# Tuning a nanobody against a DUF2750 protein

The starting design is a 123-residue nanobody that sits with its CDR2 and CDR3 loops against a DUF2750 domain-containing protein from Gammaproteobacteria. All structures and effects described here come from computation, not from experiment.

Target sequence: MTRRYLILAEAKSALSRNKEIEIFLGGFQVGSKNAIRWASFSASNQEVVGNVWEALDEGSEDYLDIYSFSPVSGEWDEPVKSVCASSLEQVLEELRVSNSRIVNSGIVQDEYASYLSSNT

Starting nanobody: DVQLVESGGGLVQPGGSLRLSCAASGFTVSSRPTSWFRQAPGKEREFIGAIFGDRGKTYYADSEKGRFTISRDNSKNTLYLQMNSLRPEDTAVYYCAAAQFHSRLVKSDIAYWGQGTLVTVSS

Predicted starting complex, target first:
Amino acid sequence: MTRRYLILAEAKSALSRNKEIEIFLGGFQVGSKNAIRWASFSASNQEVVGNVWEALDEGSEDYLDIYSFSPVSGEWDEPVKSVCASSLEQVLEELRVSNSRIVNSGIVQDEYASYLSSNT
Amino acid sequence: DVQLVESGGGLVQPGGSLRLSCAASGFTVSSRPTSWFRQAPGKEREFIGAIFGDRGKTYYADSEKGRFTISRDNSKNTLYLQMNSLRPEDTAVYYCAAAQFHSRLVKSDIAYWGQGTLVTVSS
Repeated sequence: MTRRYLILAEAKSALSRNKEIEIFLGGFQVGSKNAIRWASFSASNQEVVGNVWEALDEGSEDYLDIYSFSPVSGEWDEPVKSVCASSLEQVLEELRVSNSRIVNSGIVQDEYASYLSSNT
Repeated sequence: DVQLVESGGGLVQPGGSLRLSCAASGFTVSSRPTSWFRQAPGKEREFIGAIFGDRGKTYYADSEKGRFTISRDNSKNTLYLQMNSLRPEDTAVYYCAAAQFHSRLVKSDIAYWGQGTLVTVSS
């Protein structure tokens, strides 16, 4: 599937308007179980906060709400990594995340849907 | 203006059942994680479980399995806790709570609390 990704300037503009942006980071394995990872970014008091989320890959064609997927470990869905810096570029660099697939918040579930169909 | 109001607490005999309600206003219960906690006299507040997502997925503390069930009714904007096989140790003030920002269940994000409803389990 093809979708429009935000270029860096558009991503920074969204943050300046207090909108959240996200990046789907793909899948990985925890023991015998499949898991997924994504990042979210928001503006906070002239800074940018980036959070990396992990969840068990519990989705299907009819269940794409990755925000509700179970935590990989523990009882709570804490971010596995959080970074706060003065710019989006610094946050992306510290997280080691590519800026090539930035989407608006919620669109990351369409990224997950494409990932799910590619791995079936 | 987010508000959560618990009701349905009271005196119940051991082995009995009770259903608590949490009426929400100022937000839609399905739009963010909502949860139940309790606090027994002299103890710290303890997590019971949560419900979240468009499917109403439930999650329970490891120490709590089988006797309590969380549900919600989106048309009434209300969260429920069904408690069965009650024991004197379940005596506590029961609270509902809601997340402020995230769609995922993040402990530090639980920012809105009800006033609580007292449940007493006694013969």

Residues are numbered sequentially along each chain, not by an antibody scheme. The target site mixes aromatic and acidic side chains. The nanobody's CDR2 lies along the target around Asp65 and Ser68, while CDR3 sets Arg104 among target Trp38, Trp53, Tyr67 and Asp77. Nanobody Phe47, Leu105, Lys107 and Ile110 gather around target Trp76.

Each mutant is made from the best design so far and compared with it.

## 1. Gly53 to Glu

Gly53 in CDR2 only grazes target Asp65 and Ser68. With Glu here, predicted binding is reduced. No reliable complex emerges, perhaps because the added side chain lacks room.

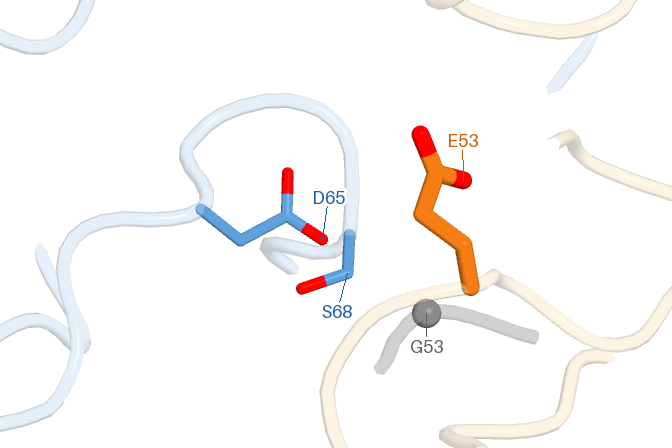
Gly53 to Glu near target Asp65 and Ser68, with the old residue gray, the new one orange and the target's residues blue. In every panel, a dashed line is a polar contact in that particular model; the description keeps to bonds found in a majority of the models.

## 2. Arg55 to Pro

Arg55 in CDR2 hydrogen-bonds to the backbone of target Asp62 and rests on target Tyr63. The Pro mutant is predicted to bind more weakly, and its placement is uncertain. Proline probably cannot reach Tyr63 and may distort the loop.

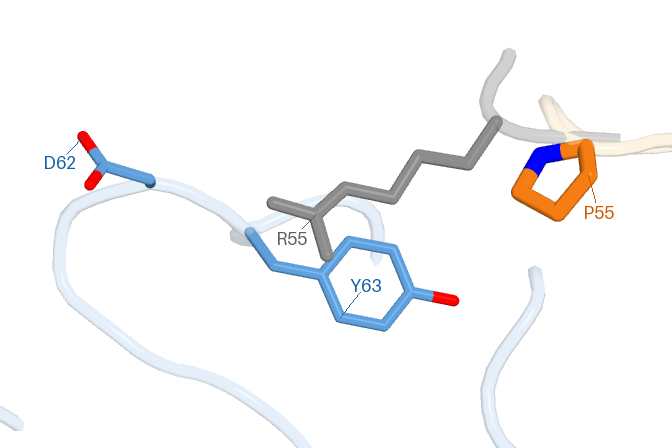
Arg55 to Pro, with target Asp62 and Tyr63.

## 3. Ser108 to Val

Ser108 in CDR3 brushes target Glu78. Val leaves predicted binding essentially unchanged and makes no lasting contact. The nanobody shifts, and its Lys57 trades bonds to target Glu58 and Ser70 for packing against Ser68 and Trp76. Gains and losses may cancel, and Ser108 stays.

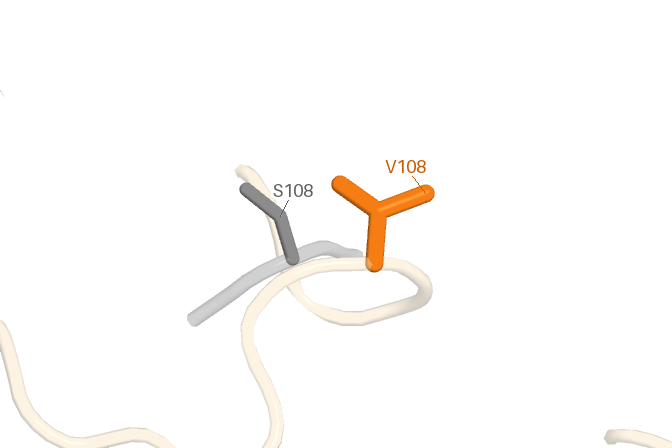
Ser108 to Val, with the earlier nanobody overlaid on the new pose and no target residue near enough to draw.

## 4. Gln100 to Arg

Gln100 in CDR3 has no persistent contact with the target. Replacing it with Arg is expected to enhance affinity, and the substitution is carried forward.

Arg100 finds no steady partner either. Elsewhere, Lys57 gains packing against target Ser68, and Tyr59 loses a hydrogen bond to target Gly74. These contacts do not clearly explain the gain, though added positive charge may suit the acidic site.

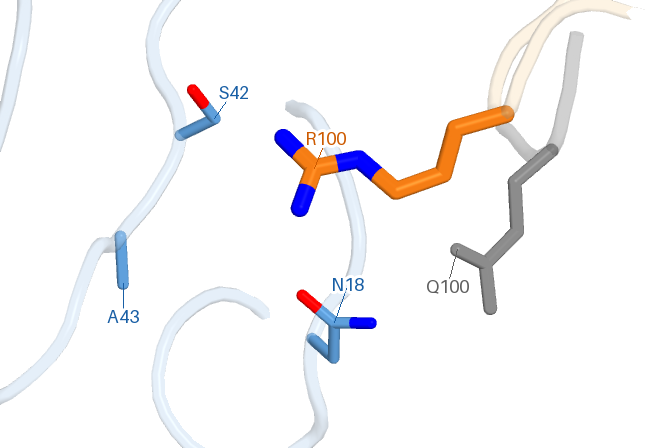
Gln100 to Arg, with target Asn18, Ser42 and Ala43 and the earlier nanobody overlaid on the new pose.

## 5. Tyr59 to Leu

Tyr59 in CDR2 now lies against target Trp76 and hydrogen-bonds to its backbone. The modelled interface deteriorates with Leu, leaving no well-defined arrangement. A likely reason is that leucine's side chain cannot form hydrogen bonds.

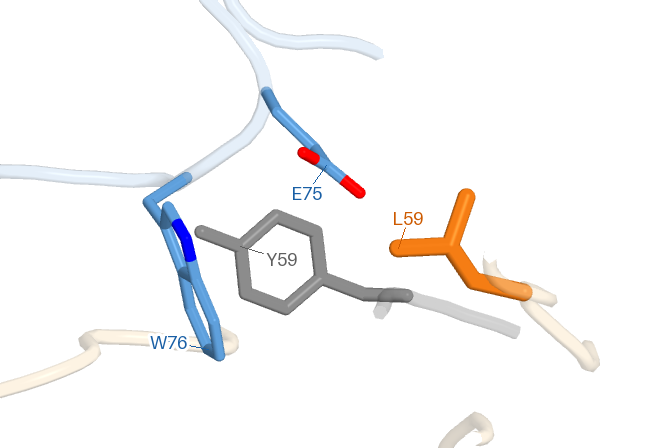
Tyr59 to Leu, with target Glu75 and Trp76.

## 6. Arg104 to Leu

Arg104 in CDR3 nestles against target Trp38, Trp53 and Tyr67 and hydrogen-bonds to the backbone of Tyr67 and Phe69. The Leu mutant is predicted to bind worse and cannot be placed reliably. Despite its aromatic walls, this pocket seems to need more than a hydrophobic filler.

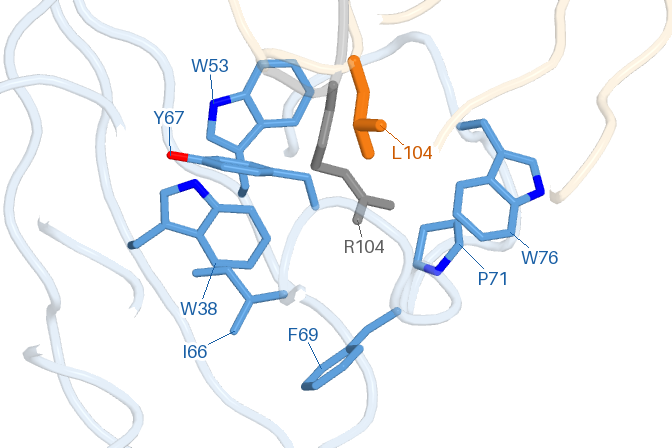
Arg104 to Leu among target residues including Trp38, Trp53, Tyr67 and Phe69.

## 7. Phe52 to Tyr

Phe52 in CDR2 leans on target Ser68, and Tyr adds a hydroxyl to its ring. This substitution is expected to reduce affinity. No dependable pose results, which may mean there is no room for a longer, more polar side chain.

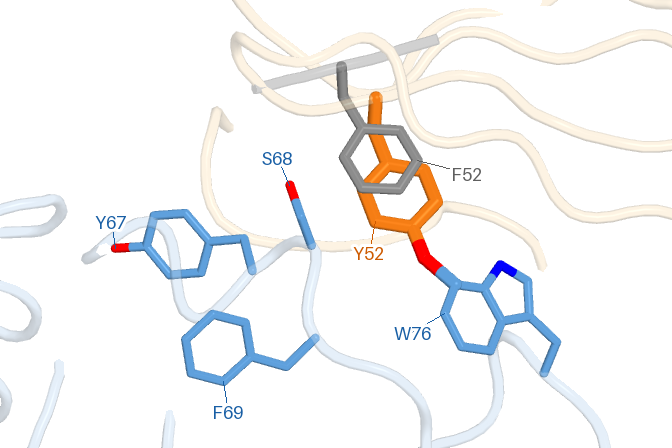
Phe52 to Tyr, with target Tyr67, Ser68, Phe69 and Trp76.

## 8. Asp54 to Asn

Asp54 in CDR2 hydrogen-bonds through its backbone to target Asp65. Predicted binding is about the same with Asn, so Asp stays. The bond survives, presumably because it needs no particular side chain. Elsewhere, Phe101 and Ser103 gain contacts with target Ser42 and Glu20, respectively, while Arg104 loses its packing against target Tyr67.

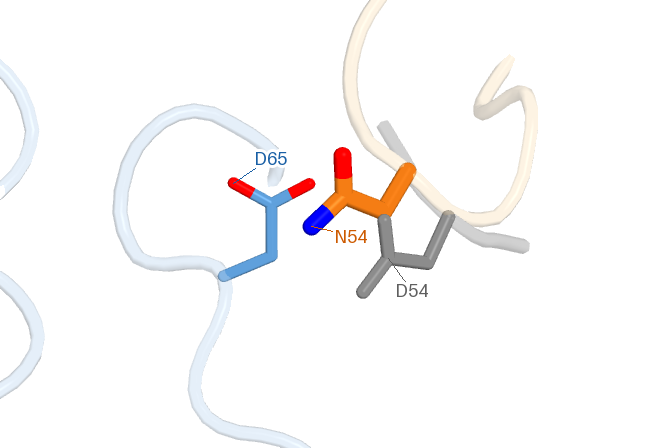
Asp54 to Asn beside target Asp65.

## 9. His102 to Asn

In the best design so far, His102 in CDR3 makes only glancing contact with target Glu20. Asn reduces predicted binding and yields no convincing complex. So light a contact hardly explains this, but the ring may matter, since it lies against target Trp53 in the starting design.

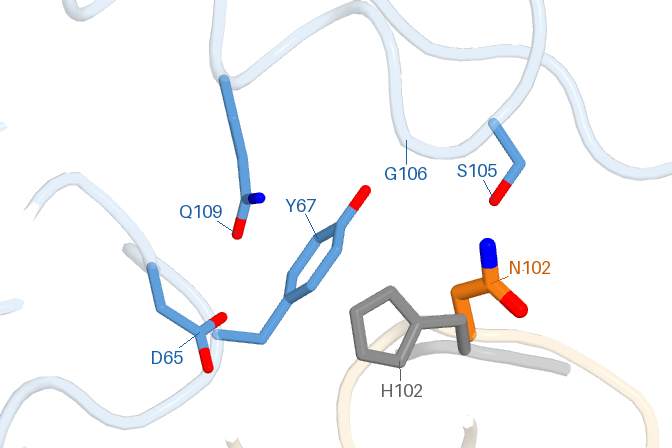
His102 to Asn, with target Asp65, Tyr67, Ser105, Gly106 and Gln109.

## 10. Phe52 to Val and Ser103 to His

Phe52 rests against target Ser68, while Ser103 in CDR3 skims target Tyr67. With Val and His in their places, the nanobody is predicted to bind far more tightly. Both substitutions are kept.

Val52 retains the Ser68 contact. His103 packs against Tyr67 and hydrogen-bonds to target Glu20 and Ser105, and nanobody Tyr59 gains bonds to the target backbone at Ser68 and Ser70. Histidine's polar ring plausibly suits this mixed patch, and the smaller Val may let CDR2 settle, but neither substitution can be credited alone.

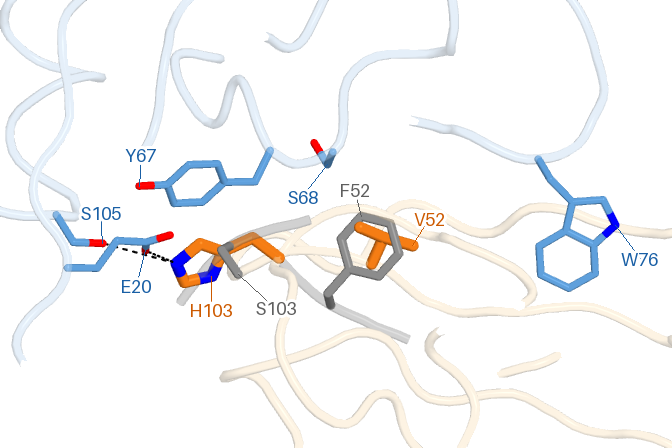
Phe52 to Val and Ser103 to His, with target Glu20, Tyr67, Ser68, Trp76 and Ser105.

## 11. Leu105 to Tyr and Ile110 to Leu

Both CDR3 residues press against target Trp76, and Leu105 shares a backbone-to-backbone hydrogen bond with target Asp77. With Tyr105 and Leu110, the modelled interface deteriorates sharply.

Tyr105 still meets Trp76 but loses the Asp77 bond, and Leu110 has no stable contact. The nanobody shifts, and its His103 loses the bond to target Ser105. The fit around Trp76 appears sensitive to shape, though either substitution could be responsible.

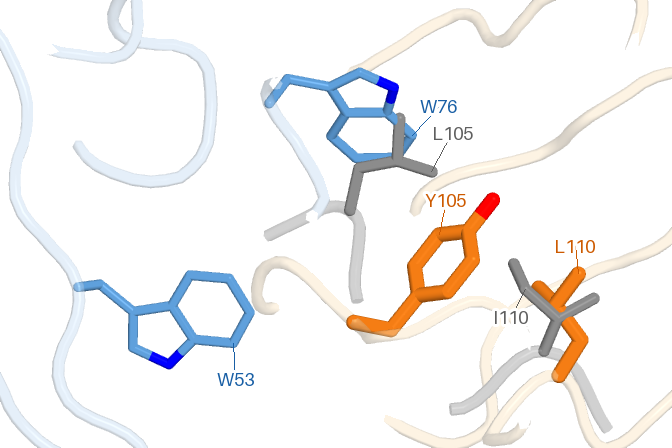
Leu105 to Tyr and Ile110 to Leu, with target Trp53 and Trp76 and the earlier nanobody overlaid on the new pose.

## 12. Gly53 to Lys

Gly53 still sits just within reach of target Asp65 and Ser68. Lys greatly reduces predicted binding. It only grazes the same residues, while the nanobody moves and its Asp54 loses the bond to Asp65. Since Glu is also disfavored, size is a likelier cause than charge.

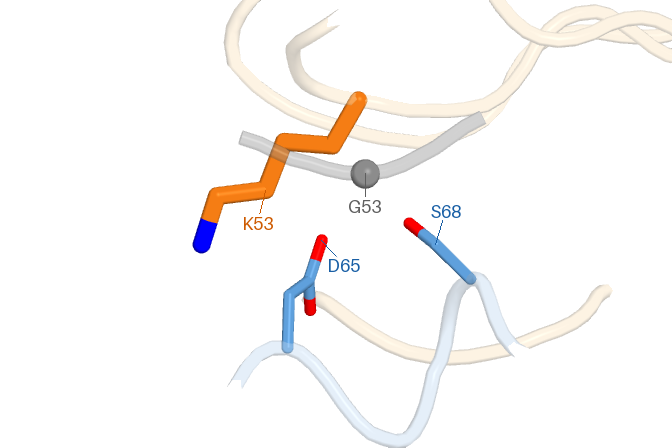
Gly53 to Lys, with target Asp65 and Ser68.

## 13. Tyr59 to Arg

Tyr59 now hydrogen-bonds to the target backbone at Ser68 and Ser70 and lies against Ser70. The Arg mutant is predicted to bind better and becomes the best design so far.

Arg59 bonds to the backbone of target Ser68 and Phe69 and forms a salt bridge with target Asp77. Unlike Leu, it preserves hydrogen bonding and adds a complementary charge. This probably outweighs the loss of a bond from Arg104 to target Ile66.

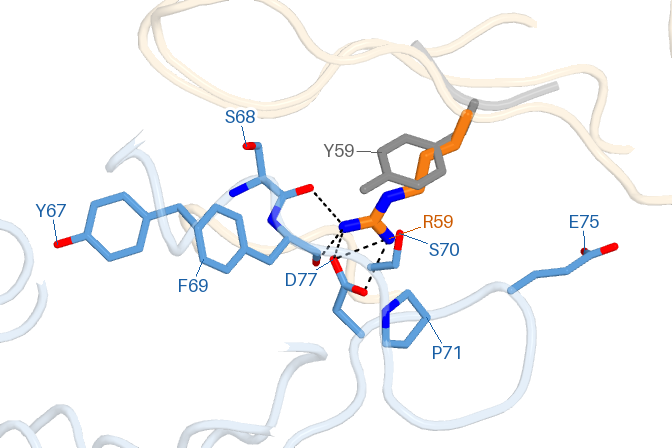
Tyr59 to Arg among target residues including Ser68, Phe69, Ser70 and Asp77.

## 14. Asp54 to Asn and His102 to Tyr

Asp54 has its backbone bond to target Asp65, and His102 now rests on target Trp53. Asn and Tyr together leave predicted binding roughly unchanged, and neither is adopted. Both contacts persist, and Tyr102 adds a hydrogen bond to target Asn51. An aromatic ring may be what position 102 needs.

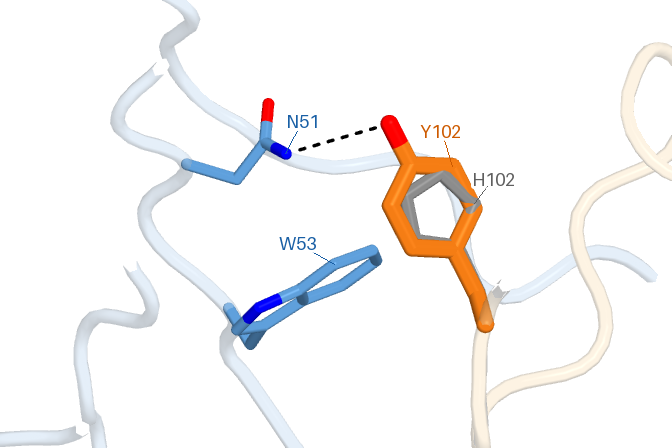
His102 to Tyr, with target Asn51 and Trp53.

## 15. Arg104 to Lys

Within its aromatic pocket, Arg104 now forms a salt bridge with target Asp77 and bonds to the target backbone at Glu54, Tyr67 and Phe69. The Lys mutant is predicted to bind much more weakly.

Lys keeps the packing and salt bridge but loses the Glu54 bond. Nanobody Arg59 and Lys107 also lose bonds to target Ser68 and Glu78, respectively. Charge alone seems insufficient: arginine's flat guanidinium group can donate hydrogen bonds over a wider span than lysine's amine.

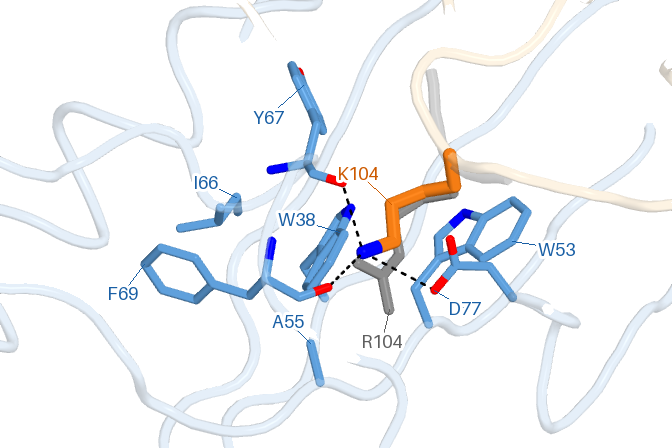
Arg104 to Lys among target residues including Trp38, Trp53, Tyr67 and Asp77.

## 16. Asp54 to Leu and Arg55 to Tyr

Asp54 bonds to target Asp65, while Arg55 engages target Asp62 and Tyr63. With Leu and Tyr, expected affinity is about the same, and the pair is not kept. Leu54 preserves the backbone bond. Tyr55 loses the Asp62 bond but lies against Tyr63 and Asp65, which may compensate in a way Pro cannot.

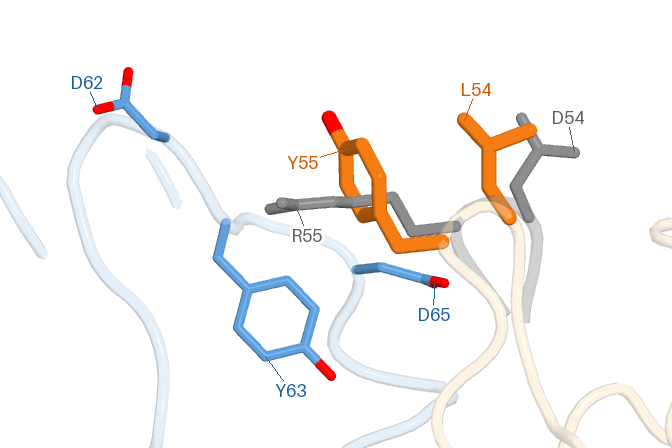
Asp54 to Leu and Arg55 to Tyr, with target Asp62, Tyr63 and Asp65.

## The final design

Mutant 13 is the best overall and is predicted to bind far better than the starting design. It carries Phe52 to Val, Tyr59 to Arg, Gln100 to Arg and Ser103 to His.

Final nanobody: DVQLVESGGGLVQPGGSLRLSCAASGFTVSSRPTSWFRQAPGKEREFIGAIVGDRGKTRYADSEKGRFTISRDNSKNTLYLQMNSLRPEDTAVYYCAAARFHHRLVKSDIAYWGQGTLVTVSS

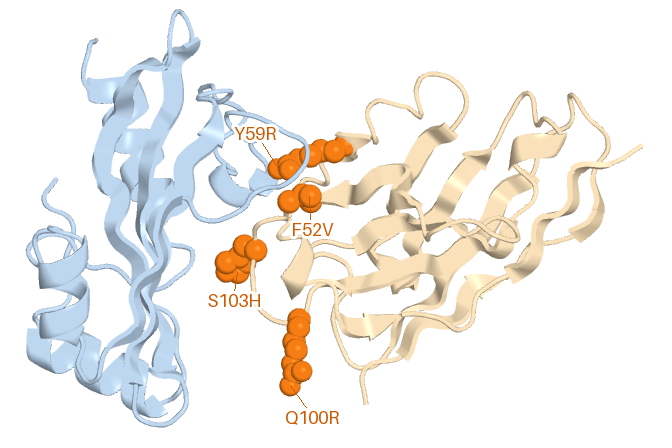
The final complex, with the target pale blue, the nanobody pale orange and the substituted side chains as orange spheres.

## What this target wants from a binder

The predictions favor an interface centered on nanobody Arg104, which combines packing against aromatic rings, hydrogen bonds to the target backbone and a salt bridge to target Asp77. They also favor Arg59, which reaches the same acid, and Arg100, possibly for its charge alone. His103 and the compact Val52 are favored as a pair.

Around this core, the models prefer a ring at position 102 against target Trp53, and Leu105 with Ile110 against target Trp76. Position 54 is tolerant, probably because it bonds through its backbone.

The substitutions to avoid, by these predictions, are long side chains at 53, Pro at 55, Tyr at 52, Leu at 59, Asn at 102, and Tyr105 combined with Leu110. At position 104, neither hydrophobic Leu nor positively charged Lys stands in for Arg.